The starting design is a helical minibinder of 84 residues, set against an LpdD-like chaperone-like domain-containing protein from Clostridium. All structures and binding effects described here are computed predictions, and experiments might show something different.

Target: MIKIERCYKNINIKLEAIFVGDDLCAVVTGGDKPHVGAISVYSKEEGIKTISLKNHKDYIIGEIFINSIKDSFNGNISVSCGIHIDNISKEQIEDIYECCNKIFQESKVELYKVTTNLNEVEK

Starting binder: NYLREISDMYLEKVGETVGMEVEERAARLLEIRAILNEFYNGVSDEEDDAEDVSWAYVLMVFRINSAIENGRPVDTSLMLRFLQ

Modelled complex:
């Protein structure tokens, strides 16, 4: 299980992911009242497919996640995304993006460690 | 509205870069990013479509940065779906 959480300018965002065989199932949540606004799935054969609830822009973050890791991860990827801030400002949207970028770069490092068996014990 | 203006500007300008060599495209994409930033900074939080403009801008920056990093043309498919 991968868990990364950052607080940036009072905005808290959390990524949690589990492996389903060789594939990855992730959840990205944050803000004042986390929820599920969208779900995306990715495979190399079919690309990204997204279902988004009405009036939600959360899918942008989920698709950024997939695009951040898909070139360095071989499995299929699913992500549920729900970041909510009441009366969100221009600056808060920018801050969410910056925070998410940092989290997603860390997730690439963690995925590399898990998938390459960096902790293999010498006999 | 502001969303249509920034989106049309983005799609036209990044589309013009498709045939460029990698280094030329990267340089042009940096210029386009600066133009989009200037437009975006001029949109007040009080505008009816300000939130949508902000999300579109974040997506534009992400796609431009990705194209510069990977040396490929900008993928516009997500922006086109966002505008629907």
């Amino acid at each position: 299980m991968i868990k990364i959480e950052r607080c940036y300018k009072n905005i808290n965002i959390k990524l949690e992911a589990i492996f389903v065989g060789d594939d990855l199932c992730a959840v990205v949540t944050g803000g004042d009242k986390p929820h599920v606004g969208a779900i995306s799935v990715y495979s190399k054969e079919e690309g990204i497919k997204t279902i988004s609830l009405k009036n939600h822009k959360d899918y942008i973050i989920g698709e950024i996640f997939i695009n951040s890791i898909k070139d360095s991860f071989n499995g299929n990827i699913s992500v549920s995304c729900g970041i909510h801030i009441d009366n969100i400002s221009k600056e808060q949207i920018e801050d969410i993006y910056e925070c998410c970028n940092k989290i997603f770069q860390e997730s690439k490092v963690e995925l590399y460690k898990v998938t390459t068996n960096l902790n293999e014990v010498e006999k | 509205n502001y969303l249509r203006e920034i989106s049309d500007m983005y799609l036209e300008k990044v589309g013009e870069t498709v045939g460029m060599e990698v280094e030329e495209r990267a340089a042009r994409l940096l210029e386009i990013r600066a133009i989009l930033n200037e437009f975006y900074n001029g949109v007040s939080d009080e505008e009816d479509d300000a939130e949508d403009v902000s999300w579109a801008y974040v997506l534009m920056v992400f796609r431009i940065n990705s194209a510069i990093e990977n040396g490929r043309p900008v993928d516009t498919s997500l922006m086109l779906r966002f505008l629907q």

The binder lays its third helix across a largely helical face of the target. From this helix, Trp55 rests among target Lys57, Ile60, Ile61 and Ile93, while Phe62 meets target Ile64, Asn67 and Tyr97. Binder Asp52 forms a salt bridge with target Lys57. On the binder's fourth helix, Leu78 and Arg81 engage target Glu63, and Phe82 lies against target Lys57 and Ile60. At another edge, binder Tyr40, Val43 and Asp45 make hydrogen bonds with target Lys90. Each mutant is made from the incumbent, the best design so far, and compared with it.

The binder with L78I is predicted to bind about as avidly as the starting design. Either isomer touches target Glu63. A hydrogen bond from binder Arg63 to target Asn67 disappears at no evident cost, and the starting design remains the incumbent.

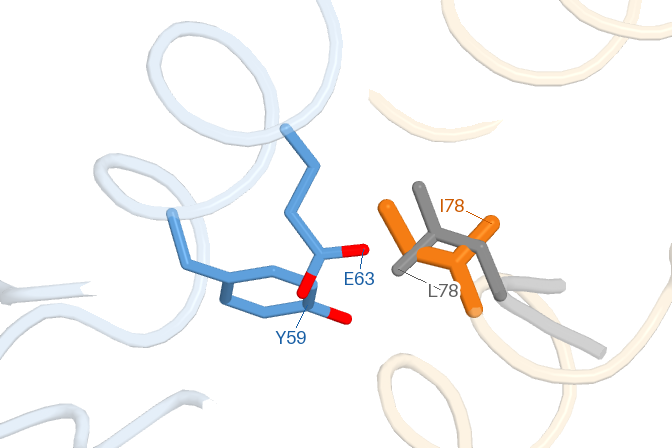
L78I beside target Tyr59 and Glu63, with the old side chain in gray, the new in orange and target residues in blue. Each close-up shows one of several predicted models, with close polar atoms joined by dashes; the description keeps to bonds found in a majority of the models.

The L59I mutant is modelled to associate far more readily than the incumbent. Binder Leu59 has no steady contact with the target, whereas isoleucine reaches target Ile60. Branching nearer the backbone probably places nonpolar surface where it can extend the patch already covered by binder Trp55 and Phe82. This mutant becomes the incumbent, and L59I is carried forward.

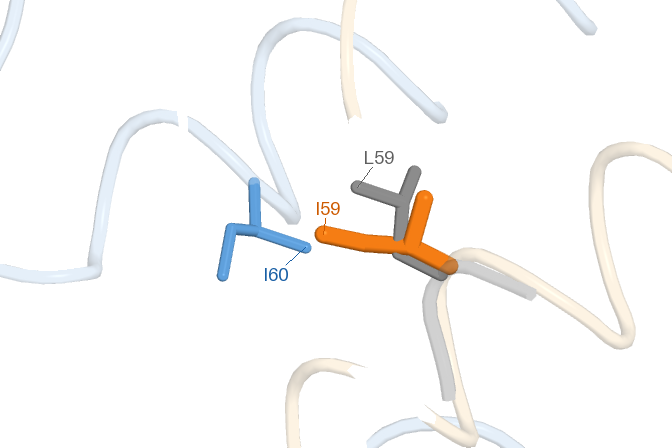
L59I with target Ile60.

As far as predicted binding goes, Y40L is neutral. Leucine gives up tyrosine's contact and hydrogen bond with target Glu94 but keeps the backbone hydrogen bond to target Lys90, which binder Ser54 now also touches. The link to Glu94 appears dispensable, but the replacement is not retained.

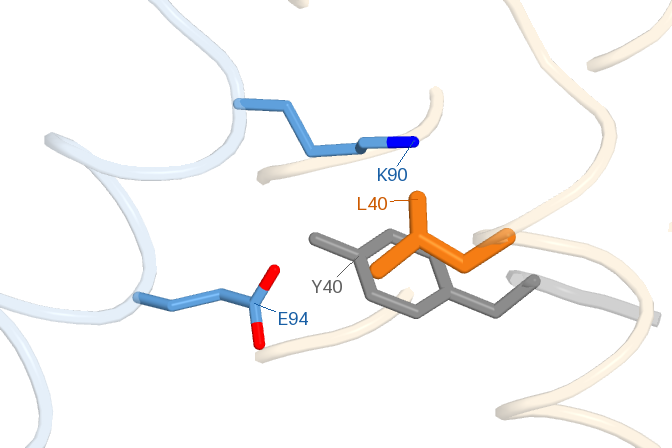
Y40L with target Lys90 and Glu94.

Where N37K is made, computed affinity is essentially preserved. Neither side chain makes steady contact with the target from this second-helix position, so the added charge has no apparent partner there. The incumbent stands.

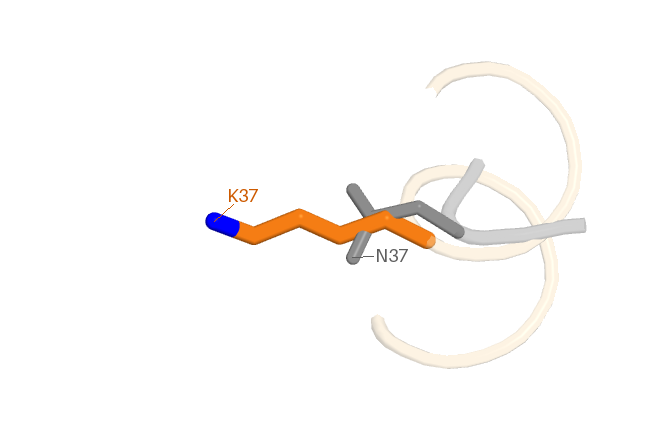
N37K, with no target residue near enough to be drawn.

Carrying L78M, the binder is expected to attach with about equal firmness. In the incumbent, Leu78 touches target Tyr59 and Glu63; methionine keeps Glu63 and exchanges Tyr59 for Ile60. One hydrophobic contact seems to substitute for another, and leucine stays.

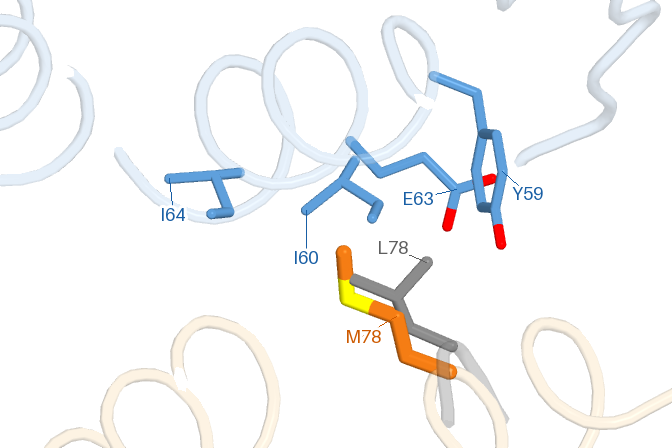
L78M among target Tyr59, Ile60, Glu63 and Ile64.

The prediction is that D45E leaves binding much as it was. The longer acid in this binder loop preserves the hydrogen bond to the backbone of target Lys90 and also reaches target Ser89. The added reach brings no clear advantage and is not carried forward.

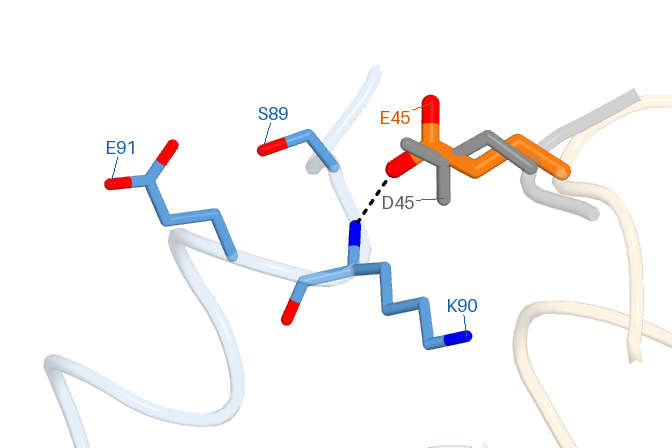
D45E near target Ser89, Lys90 and Glu91.

With F62L, the binder is predicted to bind far less avidly than the incumbent. Leucine retains contact with target Ile64 but loses Asn67 and Tyr97, and binder Asp45 loses its hydrogen bond to target Lys90. A flat ring apparently spans this site in a way that a branched aliphatic group cannot.

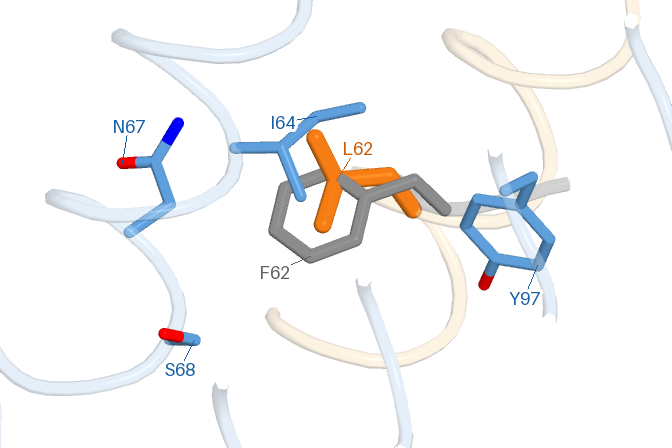
F62L with target Ile64, Asn67, Ser68 and Tyr97.

The I59H mutant is modelled to associate much less readily. Histidine still touches target Ile60. Elsewhere, binder Trp55 gains target Ile96 and binder Val58 gains target Ile93, while binder Leu78 leaves target Tyr59. These contacts alone do not explain the decline, though a polar ring may be costly to bury against isoleucine.

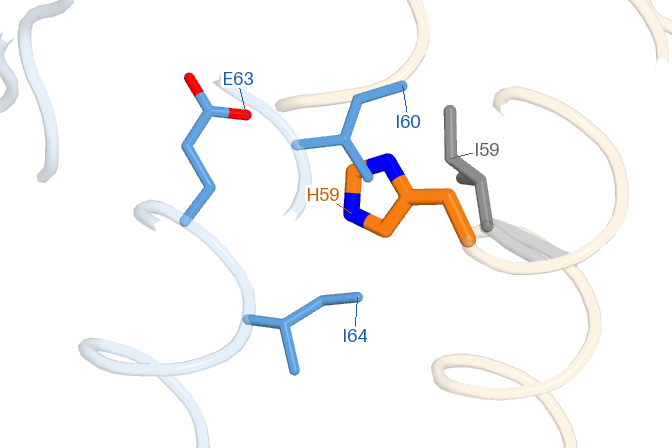
I59H beside target Ile60, Glu63 and Ile64.

For predicted binding, F82E is strongly detrimental. Phenylalanine lies against target Lys57 and Ile60, whereas glutamate finds no steady partner. The neighboring binder residues also let go, Leu78 of target Tyr59 and Arg81 of its salt bridge to target Glu63. Although binder Trp55 gains target Ile96, the fourth helix seems to have lost an anchor.

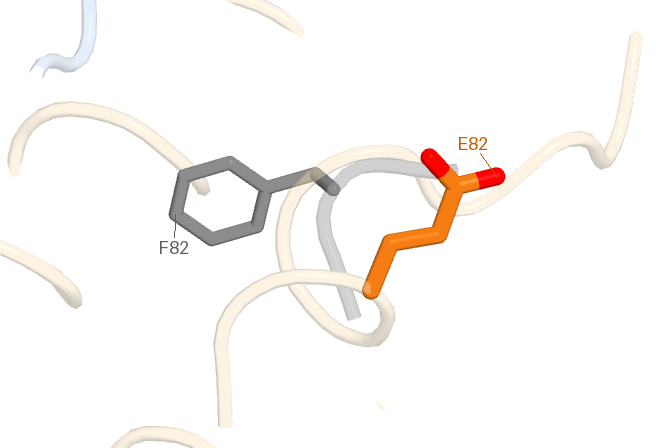
F82E, with the old binder laid onto the new pose and no target residue near enough to be drawn.

Where F82I is made, computed affinity falls steeply. Isoleucine keeps target Ile60 and picks up Tyr59, but no longer meets Lys57. Hydrophobicity alone appears insufficient here; the broad face of phenylalanine may be needed to cover both Ile60 and the aliphatic stem of the lysine.

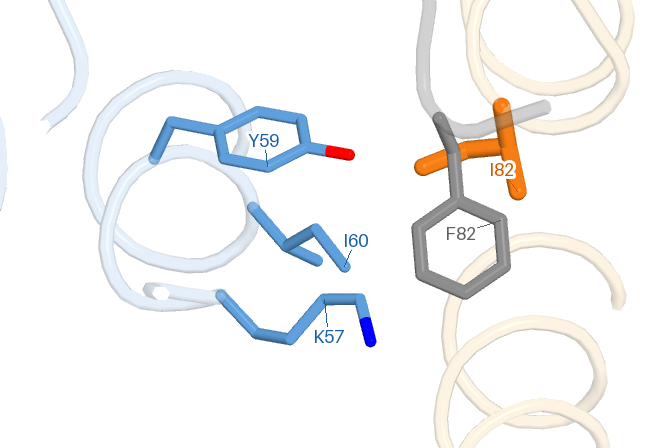
F82I with target Lys57, Tyr59 and Ile60.

Carrying R72N, the binder is expected to hold about as firmly as the incumbent. From a binder loop, Arg72 forms a salt bridge with target Asp71 but also lies near the like charge of target Lys70. Asparagine removes attraction and repulsion together, and the effects may cancel. Arginine is kept.

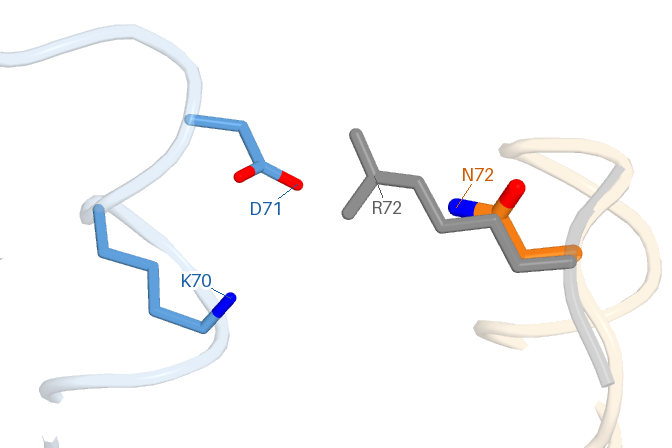
R72N near target Lys70 and Asp71.

R81H is predicted to weaken binding greatly. The salt bridge to target Glu63 gives way to a contact with target Tyr59. Histidine, shorter than arginine and mostly uncharged, is presumably a poor partner for the carboxylate.

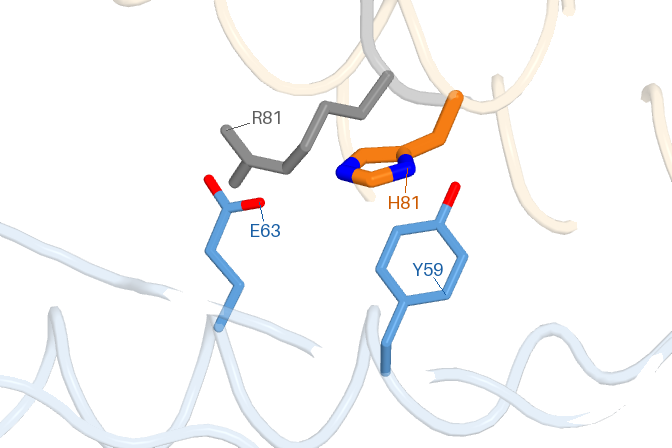
R81H with target Tyr59 and Glu63.

The binder with W55K is expected to bind far less avidly than the incumbent. Tryptophan sits among target Lys57, Ile60, Ile61 and Ile93, but the lysine mutant cannot be placed reliably on the target, so its contacts are uncertain. Losing the large ring and bringing a positive charge toward isoleucines and another lysine are both plausible causes.

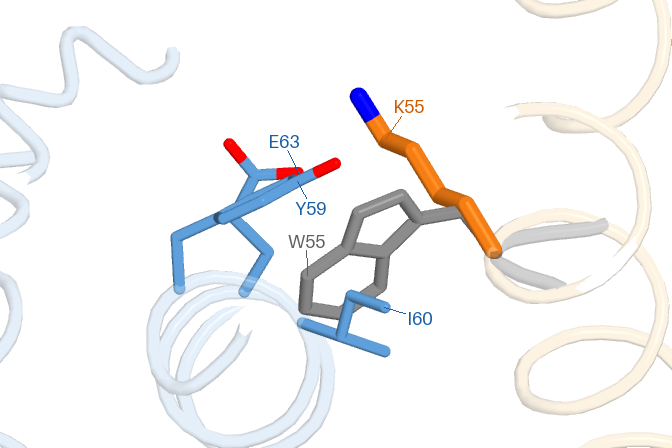
W55K, with the old binder laid onto the new pose and target Tyr59, Ile60 and Glu63 drawn.

The W55Y mutant is modelled to associate far less readily than the incumbent. Tyrosine keeps target Lys57, Ile60 and Ile93 and adds Tyr97, but misses Ile61. Binder Phe62 also parts from target Tyr97, and binder Asp45 loses its hydrogen bond to target Lys90. The site seems to require the size and shape of the indole.

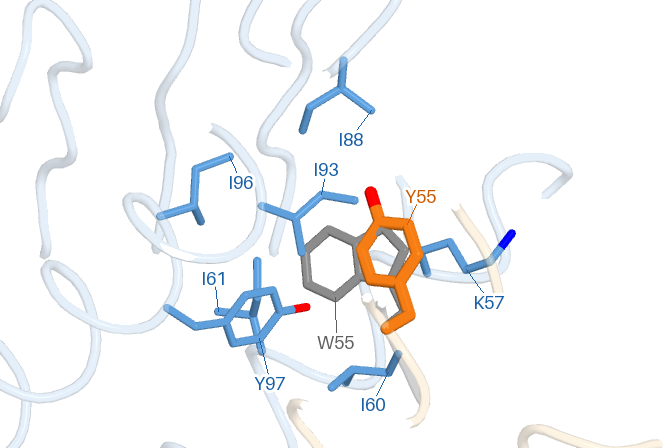
W55Y among target Lys57, Ile60, Ile61, Ile88, Ile93, Ile96 and Tyr97.

As far as predicted binding goes, F62Y is detrimental. Tyrosine meets target Ile64, Asn67 and Tyr97 just as phenylalanine does, so the contacts offer no explanation. Its hydroxyl may be awkward to accommodate without a hydrogen bond to the target.

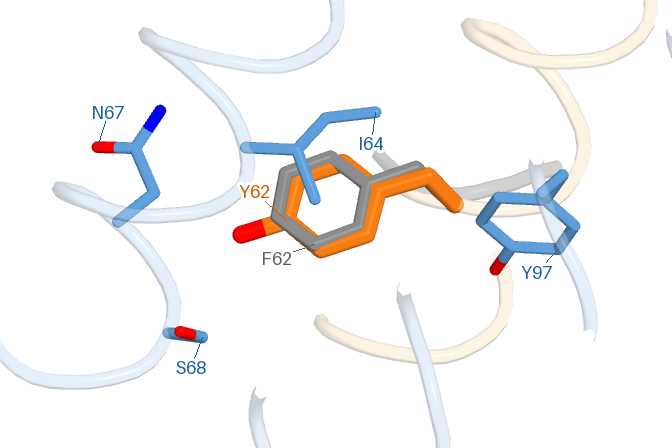
F62Y beside target Ile64, Asn67, Ser68 and Tyr97.

With F62I, computed affinity drops sharply. Isoleucine touches target Ile64 and Tyr97 but not Asn67, and a new backbone hydrogen bond from binder Phe82 to target Tyr59 does not compensate. As with leucine, the loss of a ring that reaches Asn67 is a likely cause.

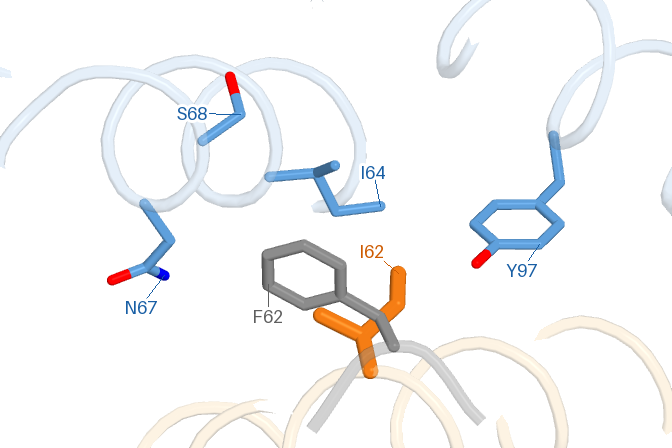
F62I among target Ile64, Asn67, Ser68 and Tyr97.

Carrying N41S, the binder is expected to attach with much the same firmness. Both small polar residues only graze target Lys90 from the second helix, which suggests that little depends on them. The incumbent is unchanged.

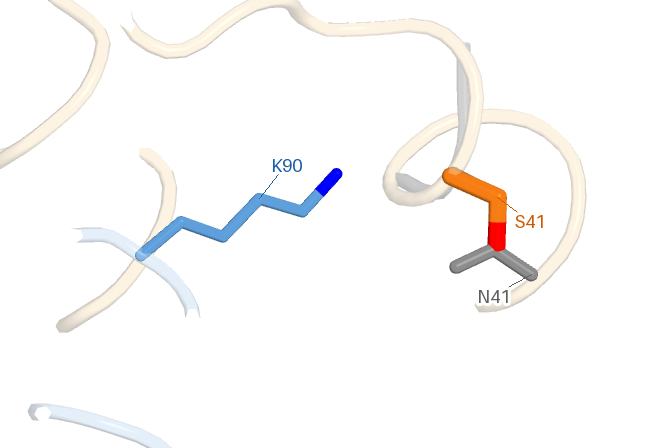
N41S near target Lys90.

The prediction for V61T is that binding stays about the same. Valine skims target Tyr97, and the similarly shaped threonine rests more fully against it. This third-helix position seems to tolerate a hydroxyl without profiting from it, and valine remains.

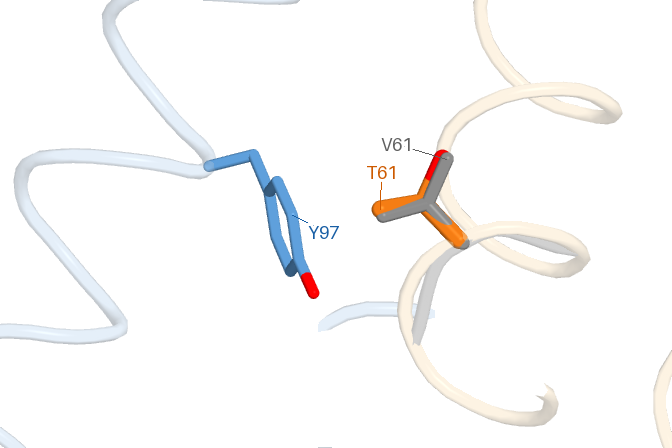
V61T with target Tyr97.

The binder with F62H is predicted to bind more avidly than the incumbent. Histidine keeps a flat ring against target Ile64 and Tyr97, while adding a hydrogen bond to Asn67 and another, through its backbone, to Tyr97. Binder Arg63 also comes to rest against target Asn67. These gains probably outweigh the loss of the hydrogen bond from binder Asp45 to target Lys90, and the replacement is adopted.

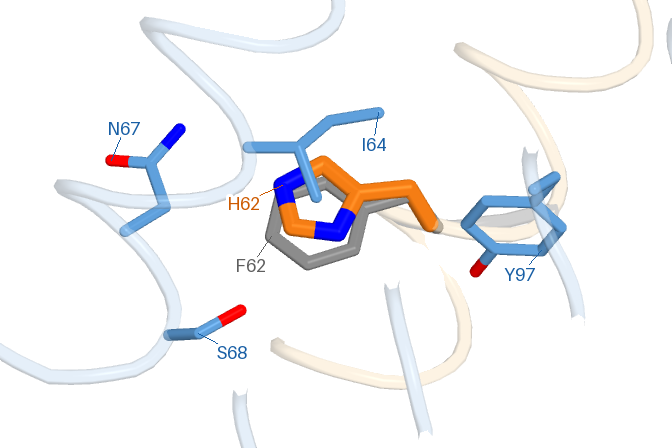
F62H with target Ile64, Asn67, Ser68 and Tyr97.

The best design of the series is L59I/F62H, which has a confidently modelled interface and is predicted to bind far better than the starting design.

Final binder: NYLREISDMYLEKVGETVGMEVEERAARLLEIRAILNEFYNGVSDEEDDAEDVSWAYVIMVHRINSAIENGRPVDTSLMLRFLQ

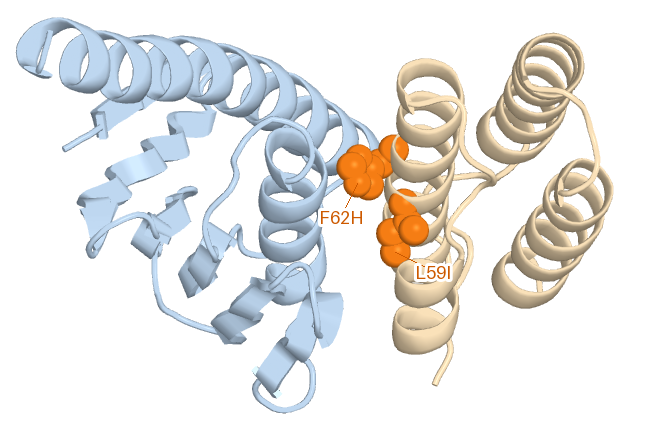
The whole final complex, with the target in pale blue, the binder in pale orange and the L59I/F62H side chains as orange spheres.

The predictions favor a binder whose third and fourth helices cover the target's isoleucine-rich face with closely fitted side chains. They call for tryptophan at binder position 55, against target Ile60, Ile61 and Ile93; isoleucine at 59, against target Ile60; and phenylalanine at 82, across target Lys57 and Ile60. Binder position 62 prefers a compact ring, with histidine, which can hydrogen-bond to target Asn67, the best of those tried. At 81, arginine supplies the length and charge to pair with target Glu63.

The replacements to avoid, by the same predictions, are a charge or a smaller side chain at binder positions 55 and 82, histidine at 59 or 81, and leucine, isoleucine or, less severely, tyrosine at 62. Binder positions 37, 40, 41, 45, 61, 72 and 78 accept the replacements tried with little change in predicted binding.